Designing a minibinder for a WYL domain-containing protein

The target is a WYL domain-containing protein from Kiritimatiellota.

Target sequence: MIEQMLRQAVLGKNLIEFDYQGGTKVVEPHMVAHNMQGHILLSAWFVRGDRKFNEEGWQEYMLAGISKLKILPETFPKARFGYNPMDDRKYANIQFCL

Starting binder: SALRERLIKEARARLQSAFKKLMELEDEGDSEEVFQKFVAAGLRLRAVASDKSKSEEEVKKAHDEAEKAVAEVNKEYEEVMRRRRAAQ

Modelled complex:
């Protein structure tokens, strides 16, 4: 179910809110993909929330650690600089993306 | 078709090489506009690569758009590098 919500948010370019490692995050979700170790990651641009050290811009969140996911009505207009829809060297399998 | 697969493979490799140059630009100059064209070309290429029902014409169009995006990245890359050297 969380993957379906992330797919909706990525395709709709909606911001999402979720809890991760004890903090609340609001991000621009760009891609959901498997890394080379088989973990499913959300590649997203951090916008606001409970910021951890060096949590600026591009972040990767393990789907297994995401809880209380909400799709926000707020949207983003385009991909953030640094997004690569063809990056098959970093990811084993891209499930969905912008 | 052999042509389809060659065009997709060639365009993918060219876009990946262009991405490395884009990351050296960050947000300097007209890099944002060029970056968005790169993203659009990449997404179109993914669309044709993932859908075998796309015509040969559509695949060629995606390839040509990728080549155009690559050319714009190369042009912007050279302009920014020239400016950086002039500022030293």

All structures and outcomes here are computed, with binding judged from models of the complex rather than measured.

1. Problem: What does F19Q/D27N do to the starting binder, our first parent? Solution: Predicted binding is weaker. In the binder's first helix, Phe19 lies against target Gly82, Tyr83 and Asn84, while Asp27, in a loop, only grazes target Phe81. Losing the aromatic surface is a plausible cause, but the variant cannot be placed reliably and the mutations are not separated.

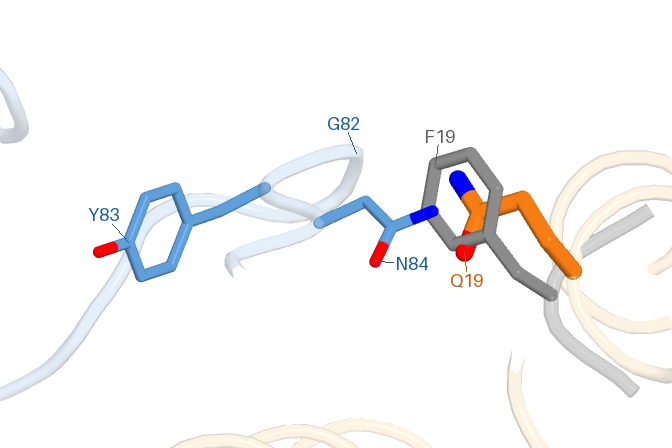
F19Q near target Gly82, Tyr83 and Asn84, with the old side chain gray, the new one orange and the target blue. These views use one predicted model apiece and draw its polar contacts as dashes; the text counts only contacts that most of the models share.

2. Problem: How does Q16I, in the first helix, fare? Solution: It is predicted to destabilize the complex. Gln16 hydrogen-bonds to target Asn84 and the backbone of target Met86. Isoleucine has no polar side chain and keeps only a backbone bond to Asn84. It touches Met86 and Asp87, but the binder shifts, and its Met23 leaves target Phe81.

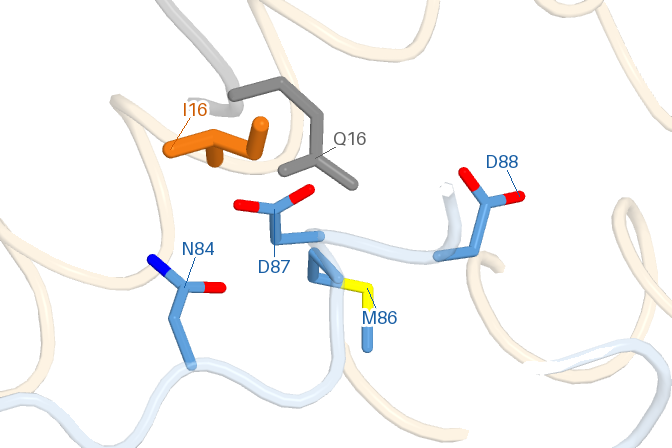
Q16I beside target Asn84, Met86, Asp87 and Asp88.

3. Problem: What about Q16N? Solution: Predicted binding is stronger, and this variant becomes the parent. Asn16 keeps both hydrogen bonds and the contact with target Met86, so the contacts alone don't explain the gain. A shorter amide may make the same bonds with less flexibility to lose.

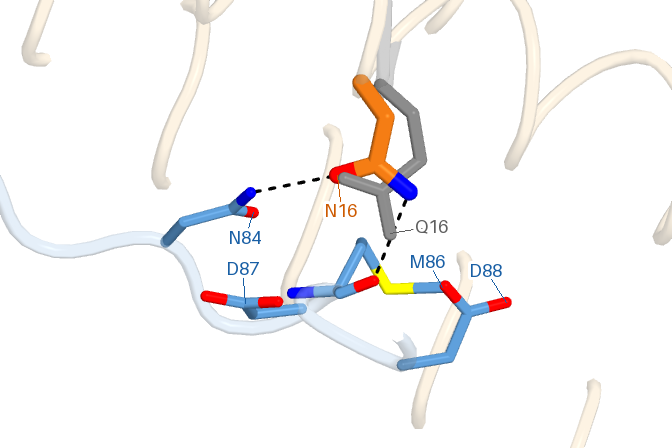
Q16N with target Asn84, Met86, Asp87 and Asp88.

4. Problem: What happens with E26G, in the binder's loop? Solution: The variant is expected to bind more weakly. Glu26 has no consistent target contact, and Gly26 only brushes target Phe81. Elsewhere, binder Phe19 loses target Tyr83 and binder Arg46 loses target Cys97. Glycine may loosen the link between the helices.

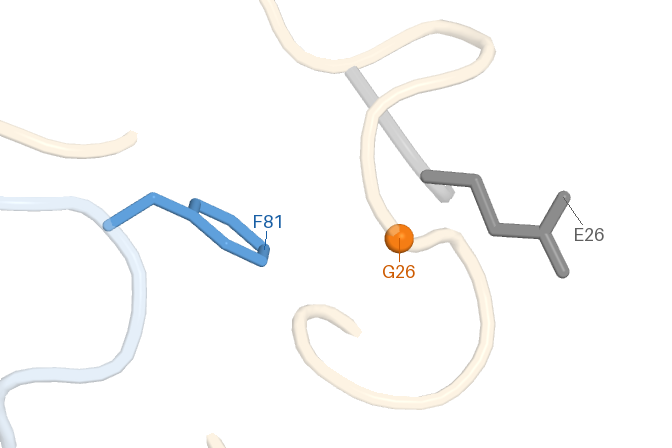
E26G near target Phe81.

5. Problem: How does E10K/F19D compare with the parent? Solution: The pair is predicted to destabilize the complex. Binder position 10 makes no lasting contact with either side chain. Asp19 hydrogen-bonds to target Asn84, but gives up Gly82 and Tyr83 and brings a negative charge near target Asp87. That exchange is the likelier cause, though neither mutation is tested alone.

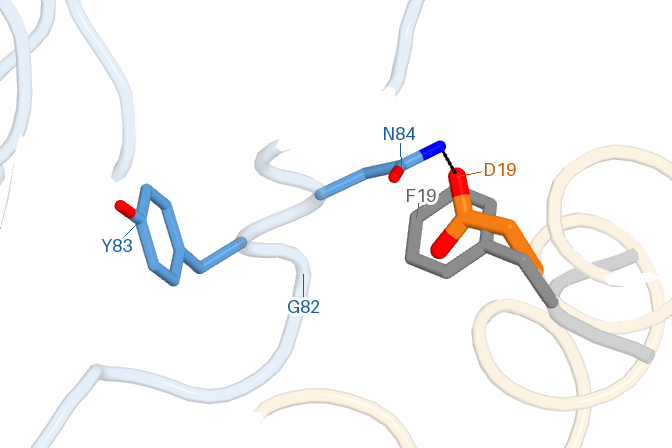
F19D beside target Gly82, Tyr83 and Asn84.

6. Problem: What does F35Y do in the second helix? Solution: Predicted binding is much weaker. Phe35 rests along the target loop from Ala79 to Tyr83, and with tyrosine the model finds no dependable binding position. The site may have neither room nor a partner for the added hydroxyl.

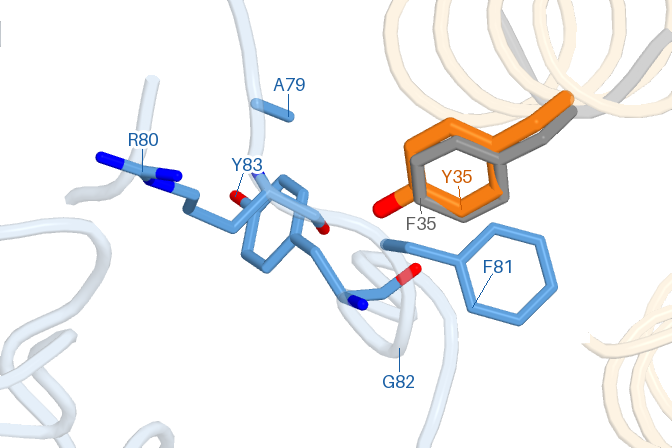
F35Y overlaid on the parent's pose, with target Ala79 through Tyr83.

7. Problem: And F35M/F38L, both in the second helix? Solution: Together they are predicted to destabilize the complex. Met35 still reaches target Ala79, Arg80 and Phe81, but not Gly82 or Tyr83. Leu38 loses the contact Phe38 makes with target Asn84, and binder Asn16 lets go of target Met86. Flat rings seem to cover this loop better, although the blame cannot be divided.

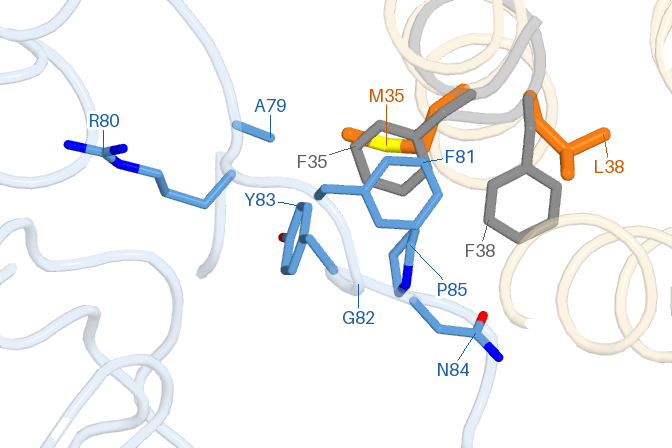
F35M/F38L along target Ala79 through Pro85.

8. Problem: What is the effect of E32V/Q36M? Solution: Modelled binding is far weaker. In the second helix, Glu32 forms a salt bridge with target Lys78, and Gln36 hydrogen-bonds to the backbone of target Ala79. Val32 makes no regular contact, and Met36 merely leans on Lys78. This edge of the site appears to need polar partners, though either loss could dominate.

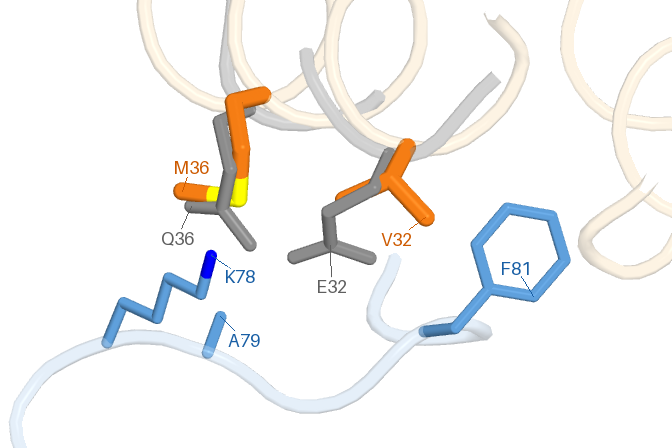
E32V/Q36M near target Lys78, Ala79 and Phe81.

9. Problem: How does R46F, further along the second helix, fare? Solution: It is predicted to destabilize the complex greatly. In the parent, Arg46 touches target Met86, Ile94 and Cys97 and hydrogen-bonds to the Ile94 backbone. Phenylalanine cannot make that bond, but the variant's placement is too uncertain to show what goes amiss.

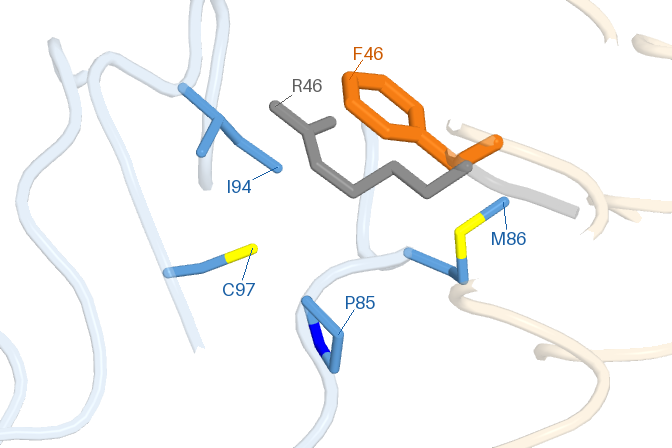
R46F with target Pro85, Met86, Ile94 and Cys97.

10. Problem: What does F38Y do to this parent? Solution: Predicted binding is weaker. Phe38 sits against target Asn84, whereas Tyr38 only skims Asn84, Pro85 and Met86. Binder Asn16 also loses its hydrogen bonds to Asn84 and Met86. In this setting, the hydroxyl seems to disturb a polar network without joining it.

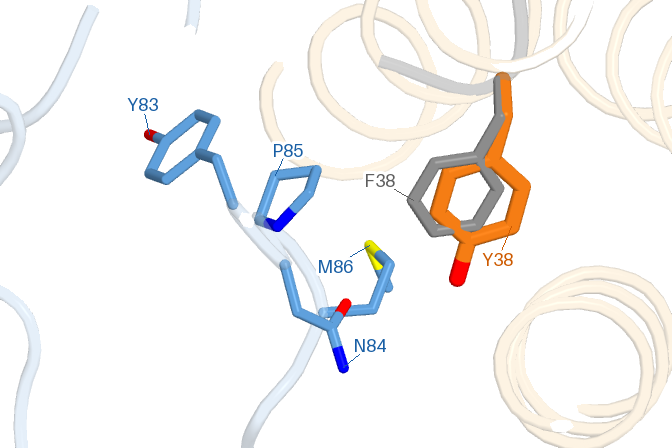
F38Y beside target Tyr83, Asn84, Pro85 and Met86.

11. Problem: What happens with G42A/R46F? Solution: The pair is predicted to stabilize the complex and is carried forward. Gly42 hardly reaches the target, while Ala42, a helical turn from position 46, presses against target Pro85. Phe46 covers target Met86, Ile94 and Cys97 without arginine's hydrogen bond. Since R46F alone fares badly on the same parent, Ala42 may seat the ring by filling a gap or steadying the helix. G42A alone is untested.

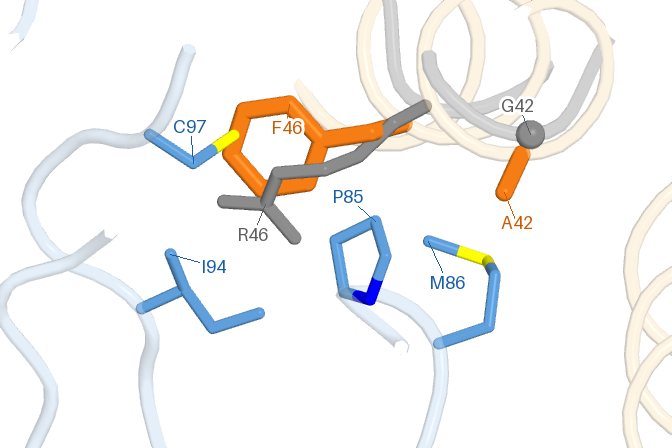
G42A/R46F with target Pro85, Met86, Ile94 and Cys97.

12. Problem: How does F35L fare on the new parent? Solution: Expected binding is much weaker. The broad contact of Phe35 with target Ala79 through Tyr83 gives way to a complex that cannot be modelled with confidence. Taken with the tyrosine and methionine variants, this suggests that the site needs phenylalanine's shape as well as its hydrophobicity.

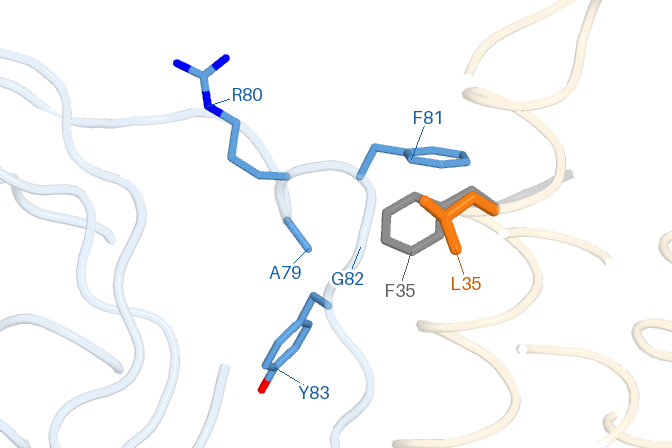
F35L overlaid on the parent's pose, with target Ala79 through Tyr83.

13. Problem: What about V39I/L43I in the second helix? Solution: The model predicts a strongly destabilized complex. Val39 meets target Ala79 and Tyr83, and Leu43 meets target Pro85 and Leu98. The variant has no trustworthy placement. Added bulk at 39 or shifted branching at 43 could spoil a close fit, but we cannot tell which.

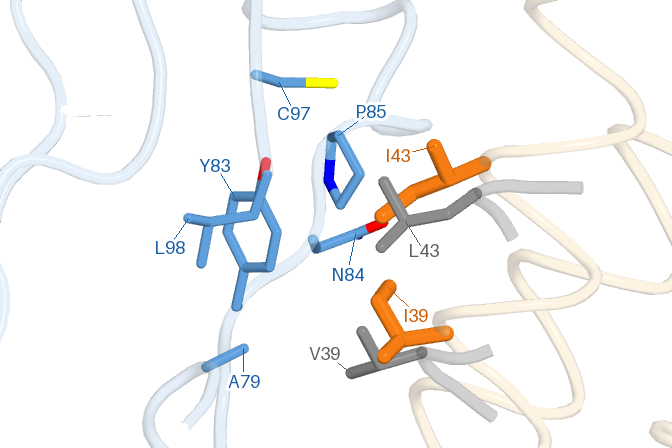
V39I/L43I near target Ala79, Tyr83, Pro85 and Leu98.

14. Problem: How does N16S/F19D compare? Solution: Predicted binding is far weaker. Ser16 makes only glancing contact with target Asn84 and Met86, apparently too short for asparagine's hydrogen bonds. Asp19 again bonds to Asn84, but abandons target Gly82 and Tyr83 and sits near the like-charged Asp87. Both mutations may contribute.

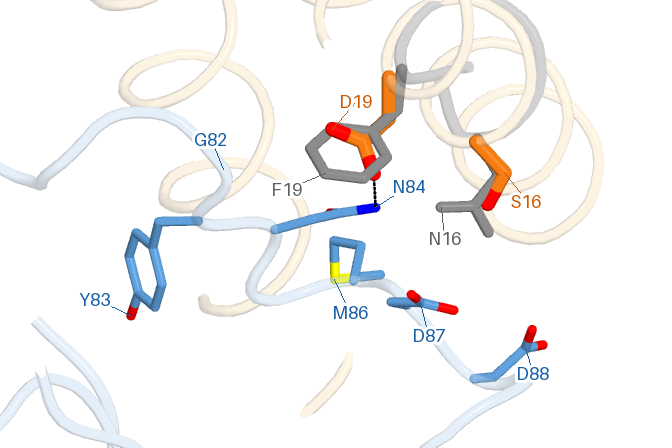
N16S/F19D with target Gly82, Tyr83, Asn84, Met86 and Asp87.

15. Problem: What does N16K do? Solution: It is predicted to destabilize the complex substantially. Lys16 forms a salt bridge with target Asp88 but gives up the hydrogen bonds to target Asn84 and Met86. Binder Phe38 and Phe46 also lose Asn84 and Met86, respectively. The new charge pair seems a poor trade for a well-placed amide.

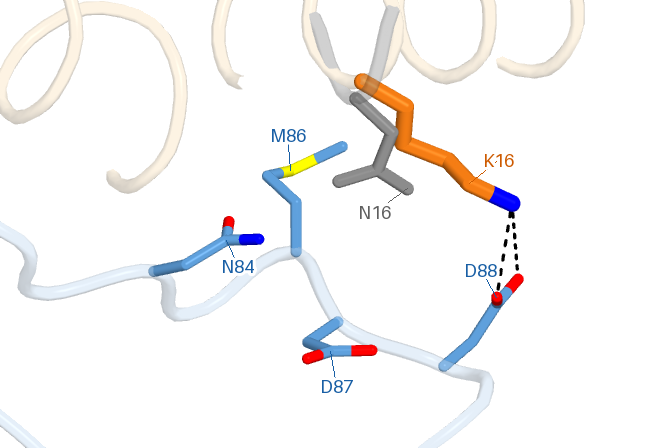
N16K beside target Asn84, Met86, Asp87 and Asp88.

16. Problem: What does F38Y do in a parent carrying Ala42 and Phe46? Solution: Predicted binding is stronger, making this the new parent. Tyr38 keeps the ring contact with target Asn84 and adds a hydrogen bond to it, while binder Asn16 holds its own bonds. Binder Leu15 gains target Met86, and binder Leu43 gains target Cys97. The reversal from variant 10 suggests that G42A/R46F positions the helix so the hydroxyl can find its partner.

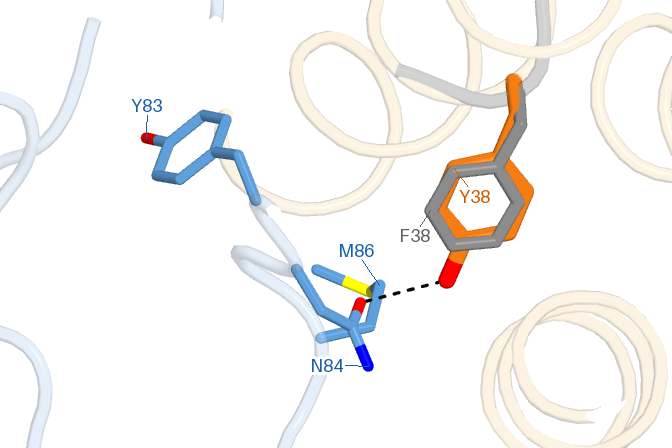
F38Y with target Tyr83, Asn84 and Met86.

17. Problem: How does N16M fare? Solution: The variant is expected to bind much more weakly. Met16 rests against target Asp87 instead of hydrogen-bonding to Asn84 and Met86, and binder Leu15 loses target Met86. Like the other replacements here, it points to a need for an amide.

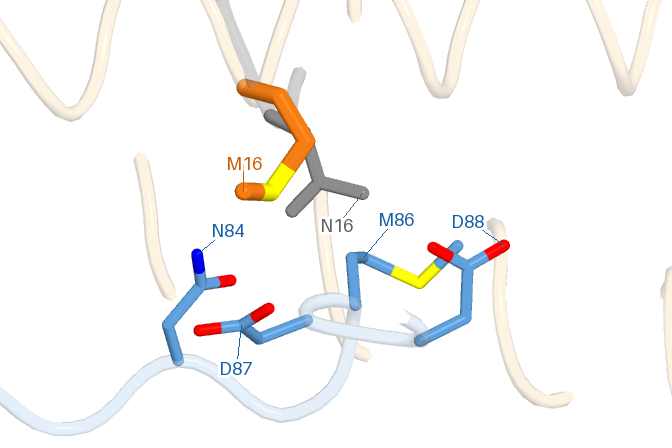
N16M near target Asn84, Met86, Asp87 and Asp88.

18. Problem: What happens with L22F, in the first helix? Solution: It is predicted to destabilize the complex, so the parent stays. Leu22 only grazes target Phe81, and Phe22 makes fuller contact with it. The contacts don't explain the decline, though the larger ring might crowd the binder's own helices.

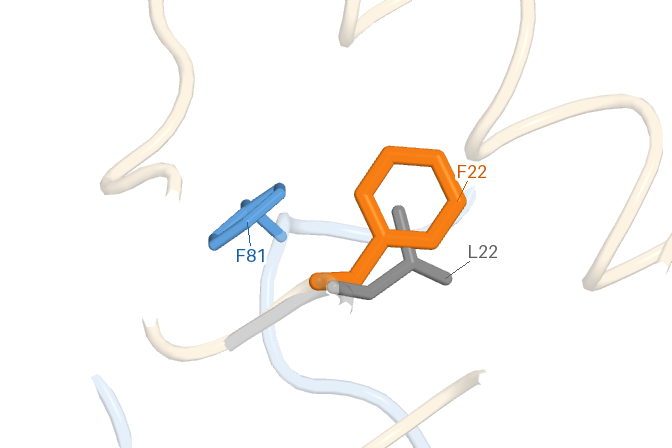
L22F beside target Phe81.

19. Problem: And L22N? Solution: Predicted binding is much weaker. Like leucine, Asn22 only brushes target Phe81, but binder Phe19, Phe35 and Ala42 lose target Tyr83, Ala79 and Pro85, respectively. Leu22 may serve mainly to support neighboring side chains, a job that a polar or bulkier residue does less well.

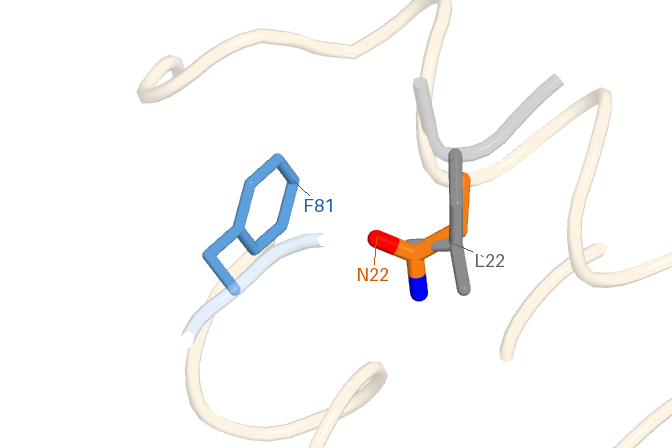
L22N beside target Phe81.

The best design is variant 16, which carries Q16N/F38Y/G42A/R46F. Its interface is modelled with confidence, and its predicted binding is much stronger than that of the start.

Final binder: SALRERLIKEARARLNSAFKKLMELEDEGDSEEVFQKYVAAALRLFAVASDKSKSEEEVKKAHDEAEKAVAEVNKEYEEVMRRRRAAQ

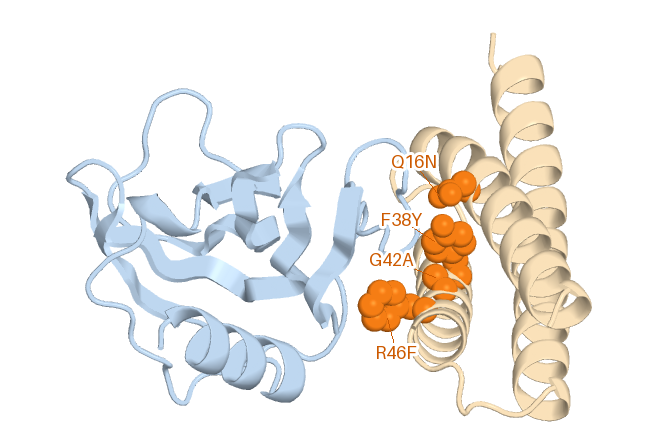
The whole final complex, with the target pale blue, the binder pale orange and the side chains that differ from the start as orange spheres.

The predictions favor a binder whose two helices closely follow the target loop from Lys78 to Met86. Phenylalanines at binder positions 19 and 35 cover its Ala79 to Asn84 stretch, with Val39 and Leu43 alongside and Leu22 probably in support. A short amide at 16 bonds to target Asn84 and the Met86 backbone, while binder Glu32 and Gln36 supply polar partners for target Lys78 and Ala79. Alanine at 42 fits target Pro85, and phenylalanine at 46 covers target Ile94 and Cys97. With that pair in place, tyrosine at 38 adds a hydrogen bond to Asn84.

The models argue against losing the amide at 16, putting polar or acidic residues at 19, replacing Phe35 or Leu22, and placing glycine at 26. They also disfavor making 32 and 36 both hydrophobic, or 39 and 43 both isoleucine. Phe46 is favored only with Ala42, and Tyr38 only with both, so these three are best designed together.